# A nanobody against an Arthrobacter GNAT acetyltransferase domain

The surface this nanobody covers is mostly β-strand, with exposed tryptophans and aliphatic side chains lying beside acidic groups. It belongs to an acetyltransferase (GNAT) domain-containing protein from Arthrobacter. Nothing here is measured: the structures and all effects on binding are computed.

Target sequence: MARWHWSCRSITTPEAWTLLLGIWYDGVIIGCQDIGAKDFSVLKTVSTGSWLKQSAQGLGLGKEMRAAVVSYAFDHLRADIAESEAAAWNEKSLGVSRALGYELNGTYRTNWGPKVEEVQRVRLTPETFKRPNWTLKVEGHEPWARFLGLD

Starting nanobody: QVQLVESGGGLVQAGGSLRLSCAASGRTFSLIVMGWFRQAPGKEREFVAAIVLSVGMTYYADSVKGRFTISRDNAKNTVYLQMNSLKPEDTAVYYCAAARRLLGGPEDLRRADYWGQGTQVTVSS

Co-folded model of the target and the binder:
């Protein structure tokens, strides 16, 4: 069974919020994950970003981190959609998205002067999410749910 | 709105050191990550270093690892780039960037919400 513990750092209003989570494994921080939303009470859509320590890369931990935060969003926040994005060349990030069941959701261009960069959007729903074989345990949800106006 | 102001650039001999500062002002409470990019004339802007403000976790480009150190002073809403063992190849305009989200990874900070005007670093041989 895989278990992850997060410490939450939260910012903002119920209409536009971001949670920053430290990701700890065996007492050692291995990365950071954010989850955020705009107009969540209506749109039920979250987005996520994650940074993994270089020493923790290549061990499947990126997939575990993303699975945990997406499980929280779907099962406790009652999100309908989880979105993410990465540069089109970023195979590690896109590989994690594929492994979790994210679907391609279009691309857009950004000016990375003097070069044009392509960004790949991905989207996940509870139906398409390839759930892990462990169960997420969550603490501290109730005060956060009150802040967001979900209860 | 957030404004970023870089300082500390200048001319330095190879092997020398400089310390860049990036002061953030405005609605800085929303910032999650800050970092540095650099651009030499005719070259693509490239990632240098980044720091996650609340936890202090850092990332470095391979070309600067071991020579540059990014740090932050959250009370002053400022990040620093300590540049040691400077080489002529480090000559560039250095830009500060800040984002309200982690995005896809440290190099994806290139899609940051806010950018500074840049400060010139010139390393003479």
């Amino acid at each position: 069974m895989a278990r992850w513990h997060w410490s939450c750092r939260s910012i903002t209003t119920p209409e536009a919020w971001t949670l920053l989570l430290g990701i700890w494994y065996d007492g050692v921080i291995i990365g950071c994950q954010d989850i955020g939303a705009k107009d969540f009470s209506v749109l039920k859509t979250v987005s996520t970003g994650s940074w993994l320590k270089q020493s923790a890369q290549g061990l499947g931990l990126g997939k575990e981190m993303r699975a945990a935060v997406v499980s929280y969003a779907f099962d406790h926040l009652r999100a309908d959609i989880a979105e993410s994005e990465a540069a089109a060349w970023n195979e590690k990030s896109l590989g994690v998205s594929r492994a979790l069941g994210y679907e391609l959701n279009g691309t857009y261009r950004t000016n990375w002067g003097p070069k044009v960069e392509e960004v790949q959007r991905v989207r996940l729903t509870p139906e398409t999410f390839k759930r892990p074989n462990w169960t997420l345990k969550v603490e501290g949800h109730e005060p956060w749910a009150r802040f967001l106006g979900l209860d | 709105q957030v404004q970023l102001v870089e300082s500390g650039g200048g001319l330095v001999q190879a092997g020398g050191s400089l310390r860049l500062s990036c002061a953030a002002s405005g609605r800085t409470f929303s910032l999650i990550v800050m970092g540095w990019f650099r651009q030499a004339p005719g070259k693509e802007r490239e990632f240098v270093a980044a720091i996650v403000l609340s936890v202090g976790m850092t990332y470095y480009a391979d070309s600067v690892k071991g020579r540059f150190t990014i740090s932050r002073d959250n009370a002053k809403n400022t990040v620093y780039l300590q540049m040691n063992s400077l080489k002529p190849e480090d000559t560039a305009v250095y830009y500060c960037a800040a984002a309200r989200r982690l995005l896809g990874g440290p190099e994806d900070l290139r899609r940051a919400d806010y950018w500074g005007q840049g400060t010139q670093v010139t390393v003479s041989s």

Numbering is sequential along each chain, with no antibody scheme. At the start, all three of the binder's CDR loops gather around target Trp51, and CDR3 forms salt bridges to target Asp34, Glu85 and Glu117. Each mutant makes its replacements in the binder, starting from the best design so far, and is compared with that design.

## 1. Positions 59 and 101

The first mutant changes tyrosine 59 to phenylalanine in CDR2 and arginine 101 to isoleucine in CDR3. The tyrosine lies against target Trp51 and Leu52, hydrogen bonding to the Trp51 backbone. The arginine rests on target Thr18, forms a salt bridge with Asp34 and hydrogen bonds to Ser47.

Predicted affinity is far lower. The mutant cannot be placed reliably on the target, so its contacts are unknown. Both replacements remove polar groups, and either could be responsible.

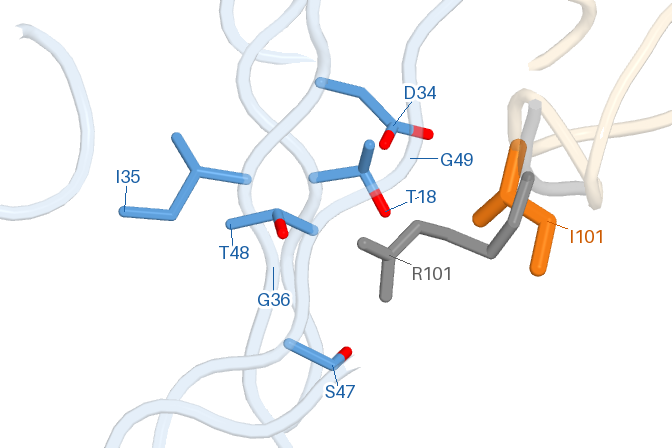
Arginine 101 to isoleucine near target Thr18, Asp34 and Ser47, with the old side chain gray, the new one orange and target residues blue. Here and below, any dashes link polar atoms that lie close in one sampled model; the discussion ignores those that don't recur across predictions.

## 2. Positions 103 and 104

In CDR3 we change leucine 103 to glycine and glycine 104 to aspartate. Both original residues only graze the target strand around Ser50 and Trp51.

The pair is predicted to bind better and is carried forward. Binder Gly103 and Gly105 now make main-chain hydrogen bonds with target Ser50, while the aspartate meets target Ala86 and hydrogen bonds to Asn90 and Ser93. Glycine may let the loop settle against the strand as aspartate finds polar partners, though their contributions cannot be separated here.

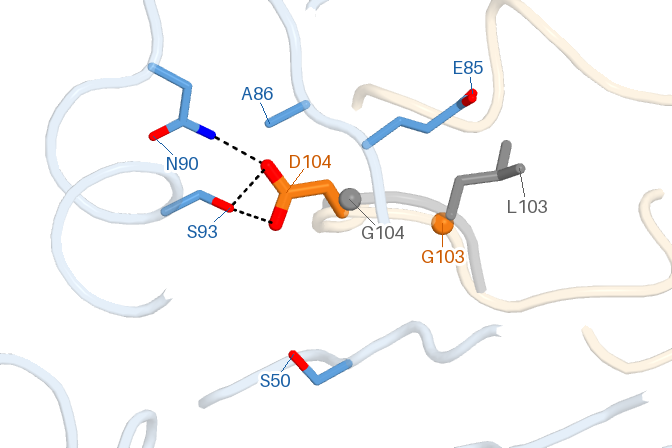
Leucine 103 to glycine and glycine 104 to aspartate, beside target Ser50, Ala86, Asn90 and Ser93.

## 3. Positions 101 and 103

This mutant takes arginine 101 to serine and glycine 103 to isoleucine. The arginine engages target Thr18, Asp34 and Ser47, and the glycine bonds to the Ser50 backbone.

The calculation strongly disfavors it. Serine only brushes target Asp34, and isoleucine scarcely reaches Ser50. Losing two sets of polar contacts at once probably explains the drop.

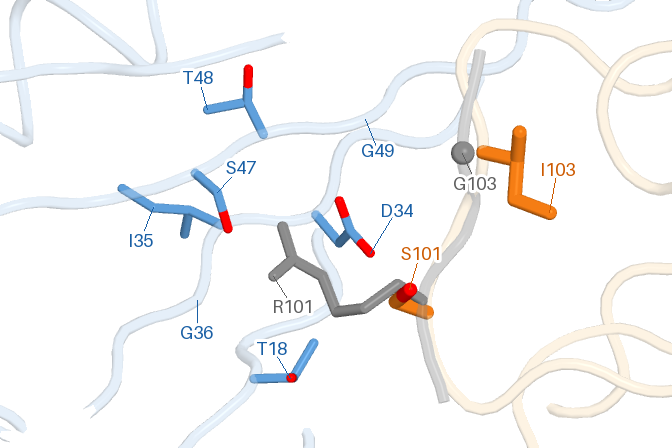
Arginine 101 to serine and glycine 103 to isoleucine, with target Thr18, Asp34 and Ser47.

## 4. Position 105

Next comes glycine 105 to arginine, where the CDR3 backbone hydrogen bonds to target Ser50 and Trp51.

The replacement is predicted to be damaging. Arginine keeps the bond to target Trp51 and leans on Trp89, but loses the main-chain bond with Ser50. A side chain here may disturb the loop's fit by more than the few contacts gained elsewhere can repay.

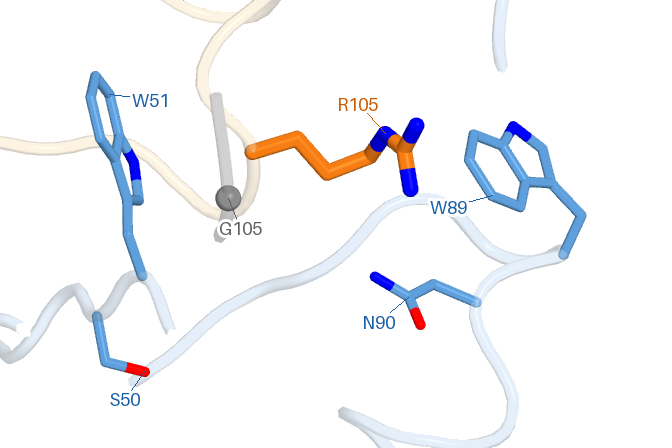
Glycine 105 to arginine among target Ser50, Trp51, Trp89 and Asn90.

## 5. Positions 57 and 59

Two CDR2 replacements come together, methionine 57 to leucine and tyrosine 59 to histidine. The methionine lies across target Gly31, Trp51, Leu52 and Lys53, and the tyrosine against Trp51.

Predicted affinity is higher, and this becomes the best design so far. Leucine trades target Leu52 for Ile29, histidine stays on Trp51, and binder Val55 gains target Trp24. The branched leucine may suit this largely nonpolar patch, but neither replacement is tested alone.

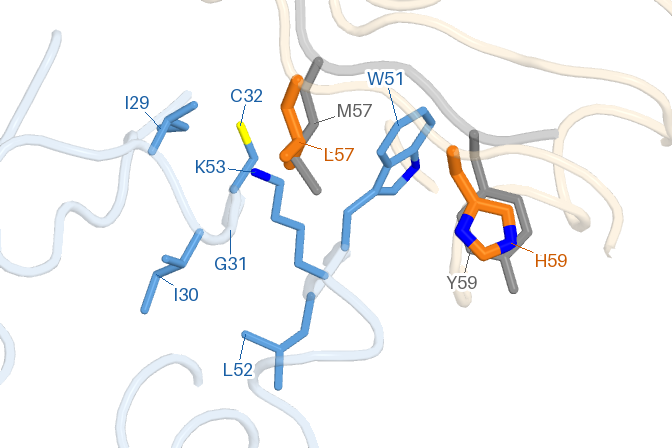
Methionine 57 to leucine and tyrosine 59 to histidine, near target Ile29, Gly31, Trp51 and Lys53.

## 6. Positions 32 and 103

Here we change isoleucine 32 to leucine in CDR1 and glycine 103 to tryptophan. The isoleucine sits on target Thr18 and Leu20, while the glycine pairs with the Ser50 backbone.

This mutant is predicted to bind far worse. Leucine loses target Thr18, and binder Arg101 loses its bond to the target Ser47 backbone. Tryptophan retains the main-chain bond but adds no packing, so its bulk may simply strain the loop.

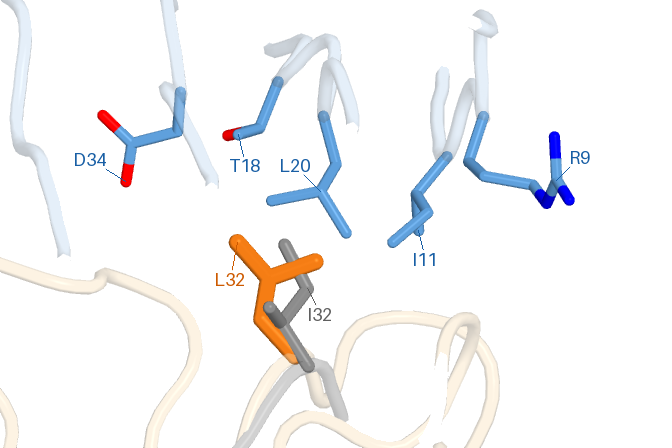
Isoleucine 32 to leucine beside target Thr18 and Leu20.

## 7. Positions 103 and 105

The replacements are glycine 103 to threonine and glycine 105 to tyrosine. Both glycines make main-chain hydrogen bonds with target Ser50.

Predicted affinity falls steeply. Both bonds disappear, and the tyrosine rests on target Asn90. Binder Asp104 exchanges target Ala86 and Asn90 for Ser50 and Arg66. The added side chains probably keep the loop from lying close to the strand.

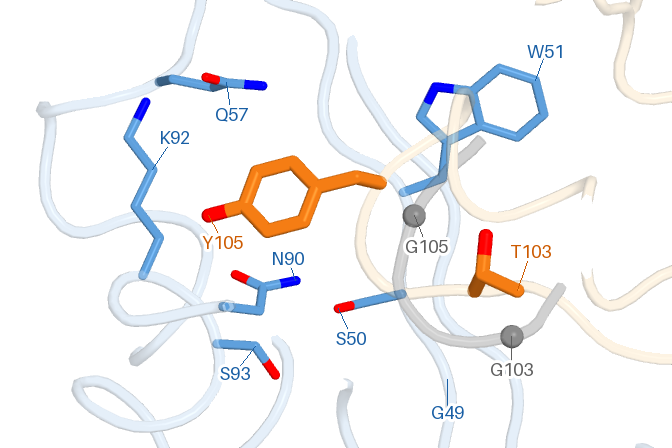
Glycine 103 to threonine and glycine 105 to tyrosine, with target Ser50, Trp51 and Asn90.

## 8. Position 101

A single replacement, arginine 101 to threonine, alters the residue that spans target Thr18, Asp34 and Ser47.

It is disfavored by the calculation. Threonine makes only glancing contact with target Asp34, and a salt bridge gained between binder Arg110 and target Glu117 does not compensate. The site appears to need arginine's reach and positive charge.

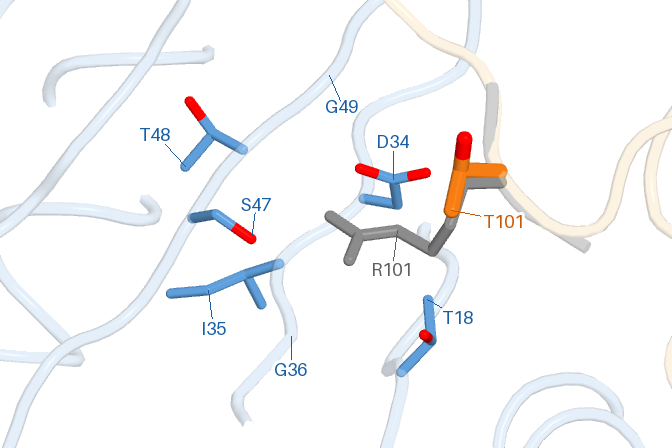
Arginine 101 to threonine facing target Thr18, Asp34 and Ser47.

## 9. Positions 32 and 105

This mutant combines isoleucine 32 to tryptophan with glycine 105 to valine. The isoleucine contacts target Thr18 and Leu20, and the glycine bonds to the Ser50 backbone.

The combination is predicted to be very damaging. Tryptophan keeps both contacts and adds target Leu19, but valine loses the Ser50 bond, and binder Leu102 also comes off that serine. Disruption of CDR3 is a plausible cause, although the tryptophan may contribute.

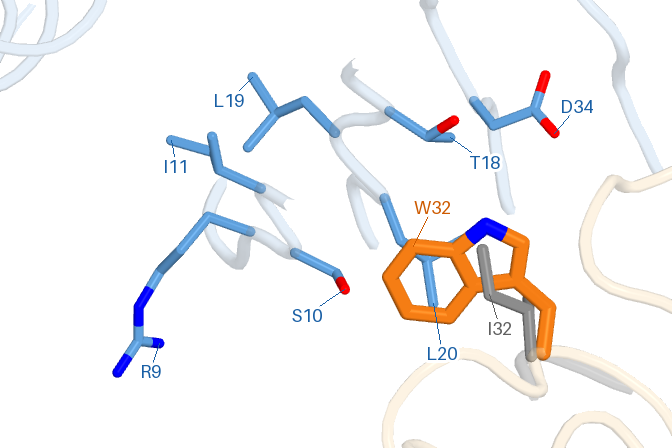
Isoleucine 32 to tryptophan near target Thr18, Leu19 and Leu20.

## 10. Positions 101 and 106

Now arginine 101 to serine accompanies proline 106 to tyrosine. The arginine holds target Thr18, Asp34 and Ser47, and the CDR3 proline lies against target Trp51.

Binding is predicted to be much worse. Tyrosine finds a broad set of target partners, including Leu52, Val96 and a hydrogen bond to Arg66. However, serine gives up the arginine's bonds, and binder Val33 and Ala50 leave target Trp51. The new contacts seem to come at the expense of the original seating.

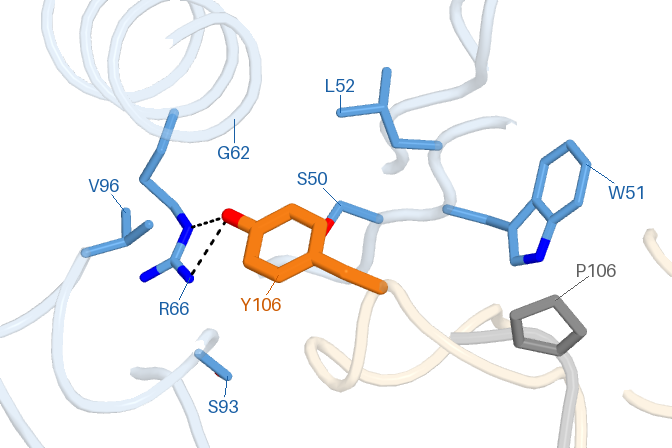
Proline 106 to tyrosine near target Trp51, Leu52, Arg66 and Val96, with the old binder laid onto the new pose.

## 11. Position 29

In CDR1 we change phenylalanine 29 to leucine. The original residue hydrogen bonds through its backbone to target Arg9.

The replacement is predicted to be tolerated, with no clear gain, and is not kept. Leucine loses that bond and skims target Ser10 and Ile11, while binder Ser54 picks up target Cys8. This edge of the interface probably contributes little.

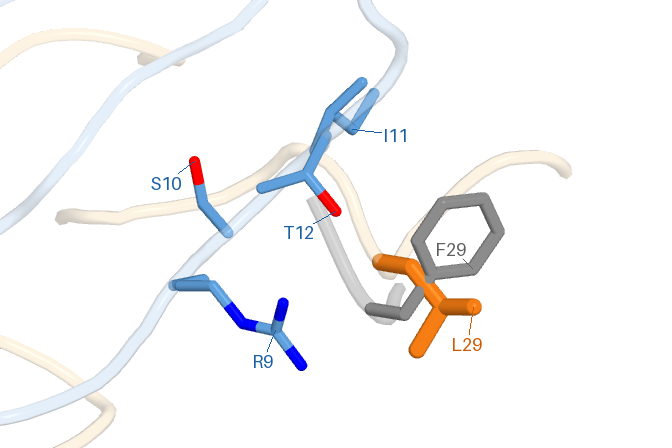
Phenylalanine 29 to leucine beside target Arg9, Ser10 and Ile11.

## 12. Position 52

Changing valine 52 to isoleucine enlarges a CDR2 side chain that touches target Cys32 and Trp51.

Predicted affinity is about the same, so valine stays. Isoleucine touches the same two residues, with contacts both gained and lost elsewhere. There seems to be room for the extra carbon but no reward for it.

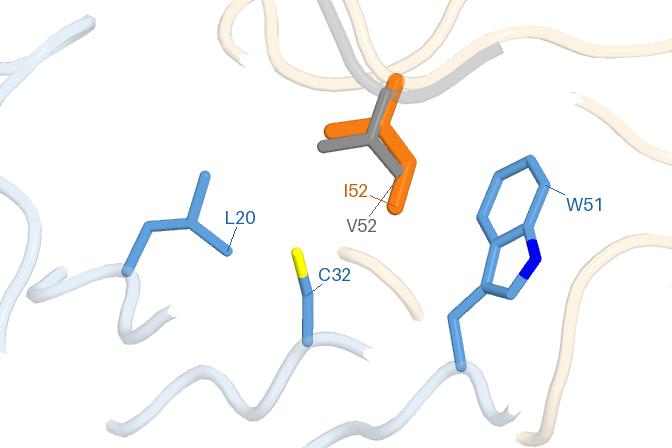
Valine 52 to isoleucine with target Leu20, Cys32 and Trp51.

## 13. Position 106

This mutant takes proline 106 to glutamine, removing a ring that rests on target Trp51.

The calculation disfavors the change. Glutamine leaves the tryptophan and hydrogen bonds to the backbone of target Ala87, while binder Asp104 shifts toward target Thr48 and Gly49. Proline likely supplies both nonpolar contact and a restraint on loop shape, which would fit the similar shift in the tyrosine mutant.

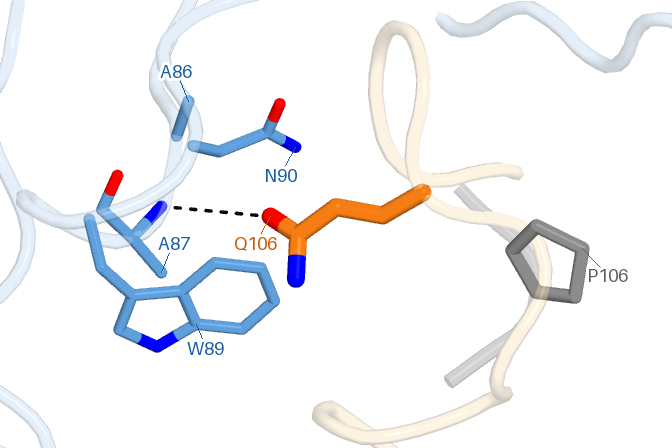
Proline 106 to glutamine near target Ala86, Ala87, Trp89 and Asn90, with the old binder laid onto the new pose.

## 14. Position 108

Further along CDR3 we change aspartate 108 to glutamate. The aspartate has only a marginal contact with target Trp112.

This is predicted to be advantageous, giving a new best design so far. Glutamate meets target Ala86 and hydrogen bonds to Asn90 and the Ala87 backbone. Binder framework residues Phe37 and Arg45 also gain target Trp112, though a few packing contacts lapse elsewhere. The extra methylene probably brings the same charge within reach of new hydrogen bond donors.

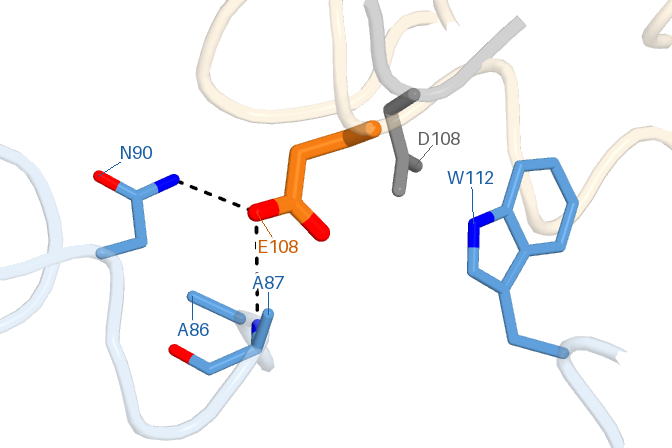
Aspartate 108 to glutamate among target Ala86, Ala87, Asn90 and Trp112.

## 15. Position 104

The replacement aspartate 104 to glycine restores the starting residue. By now the aspartate hydrogen bonds to target Ser50, Ser84 and Ser93, forms a salt bridge with Arg66, and bonds through its backbone to Asn90.

Predicted affinity is lower. Of those contacts, only the backbone bond to target Asn90 survives. Since binder Gly103 is still present, this suggests that the carboxylate contributes in its own right, being well matched to a site of hydroxyls and positive charge.

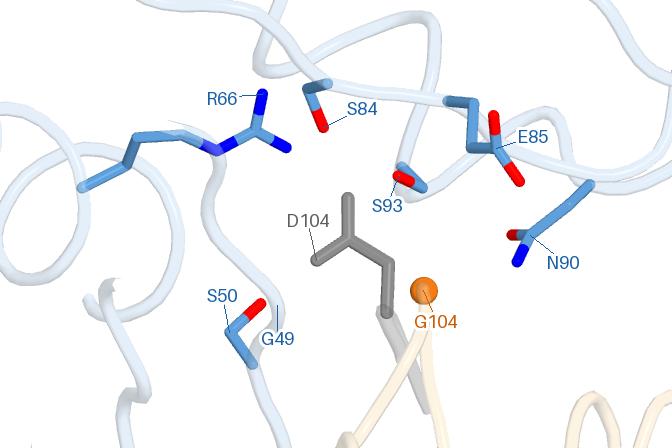
Aspartate 104 to glycine with target Ser50, Arg66, Ser84 and Ser93.

## 16. Positions 104 and 107

Here aspartate 104 to histidine is paired with glutamate 107 to leucine. The aspartate sits among the target's three serines and Arg66, and the CDR3 glutamate lies on target Trp89.

The pair is heavily disfavored by the calculation. Histidine abandons that network for target Glu85, leucine finds no lasting partner, and binder Glu44 loses its salt bridge to target Lys115. A bulkier, mostly neutral ring is probably a poor substitute for the carboxylate, though the leucine may share the blame.

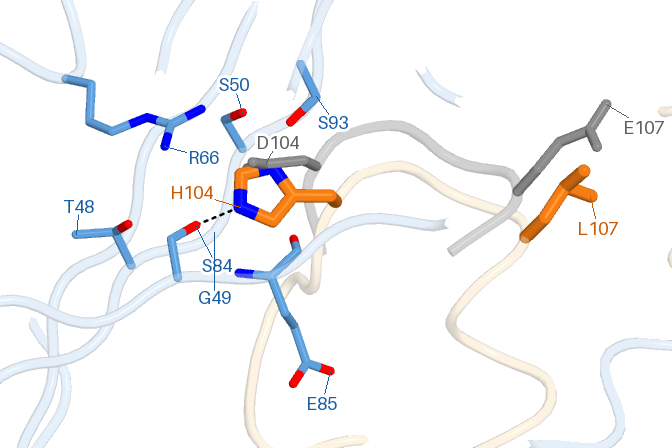
Aspartate 104 to histidine and glutamate 107 to leucine, with target Ser50, Arg66, Glu85 and Ser93.

## 17. Position 54

In CDR2, serine 54 to glutamine lengthens a residue that hardly reaches target Leu20.

Predicted binding is essentially unchanged, and serine is retained. Glutamine only brushes target Arg9 and Leu20, so this position probably lies too far out for the longer side chain to matter.

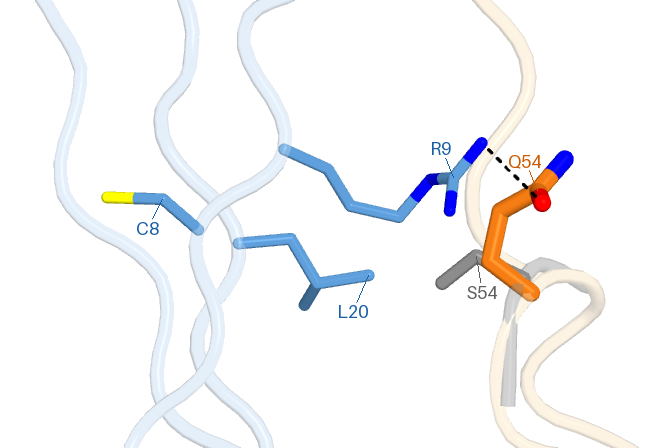
Serine 54 to glutamine near target Cys8, Arg9 and Leu20.

## 18. Positions 101 and 104

This mutant changes arginine 101 to glycine and aspartate 104 to glycine. Their side chains form salt bridges to target Asp34 and Arg66 respectively, each supported by hydrogen bonds to serine.

It is predicted to bind far worse. Both salt bridges vanish, leaving a faint contact with target Asp34 and a backbone bond to Asn90. The penalty exceeds that for removing the aspartate alone, consistent with both residues acting as anchors.

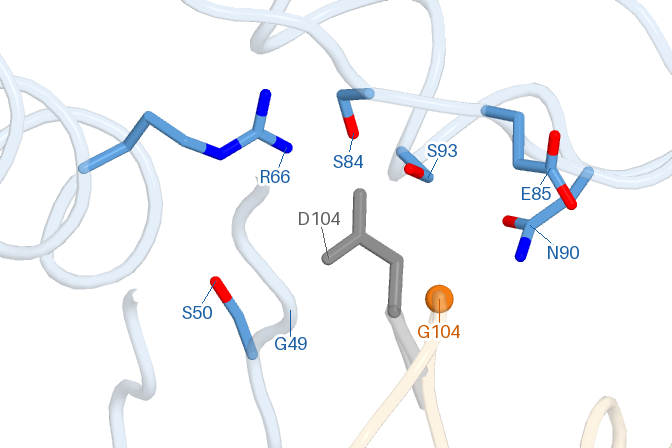
Aspartate 104 to glycine beside target Ser50, Arg66, Asn90 and Ser93.

## The resulting design and what the target favors

The best design overall is mutant 14, predicted to bind far better than the start, with a confidently modelled interface. It carries methionine 57 to leucine, tyrosine 59 to histidine, leucine 103 to glycine, glycine 104 to aspartate and aspartate 108 to glutamate.

Final sequence: QVQLVESGGGLVQAGGSLRLSCAASGRTFSLIVMGWFRQAPGKEREFVAAIVLSVGLTHYADSVKGRFTISRDNAKNTVYLQMNSLKPEDTAVYYCAAARRLGDGPEELRRADYWGQGTQVTVSS

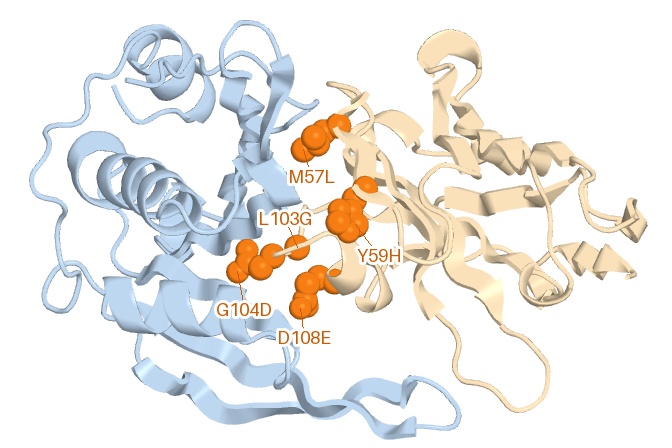
The whole final complex, with the target pale blue, the binder pale orange and side chains that differ from the start as orange spheres.

The predictions favor a binder that surrounds target Trp51 with modest nonpolar side chains, here Val33, Ala50, Val52, Leu57, Leu102 and Pro106. Binder Ile32 covers target Thr18 and Leu20, while binder Phe37, Arg45 and Trp115 meet target Trp112.

In CDR3 they favor charged side chains of suitable reach: arginine at 101 for target Asp34 and Ser47, aspartate at 104 for target Arg66 and the nearby serines, and glutamate at 108 for target Ala87 and Asn90. A single replacement supports each choice. They also favor glycines at binder positions 103 and 105, pairing with the target Ser50 backbone, although 103 is only ever changed alongside another position.

The replacements tried at binder positions 29, 52 and 54 make little predicted difference. The changes to avoid, by these calculations, are removing the charged anchors, adding side chains to the two glycines and giving up binder Pro106, even where the new residue makes contacts of its own.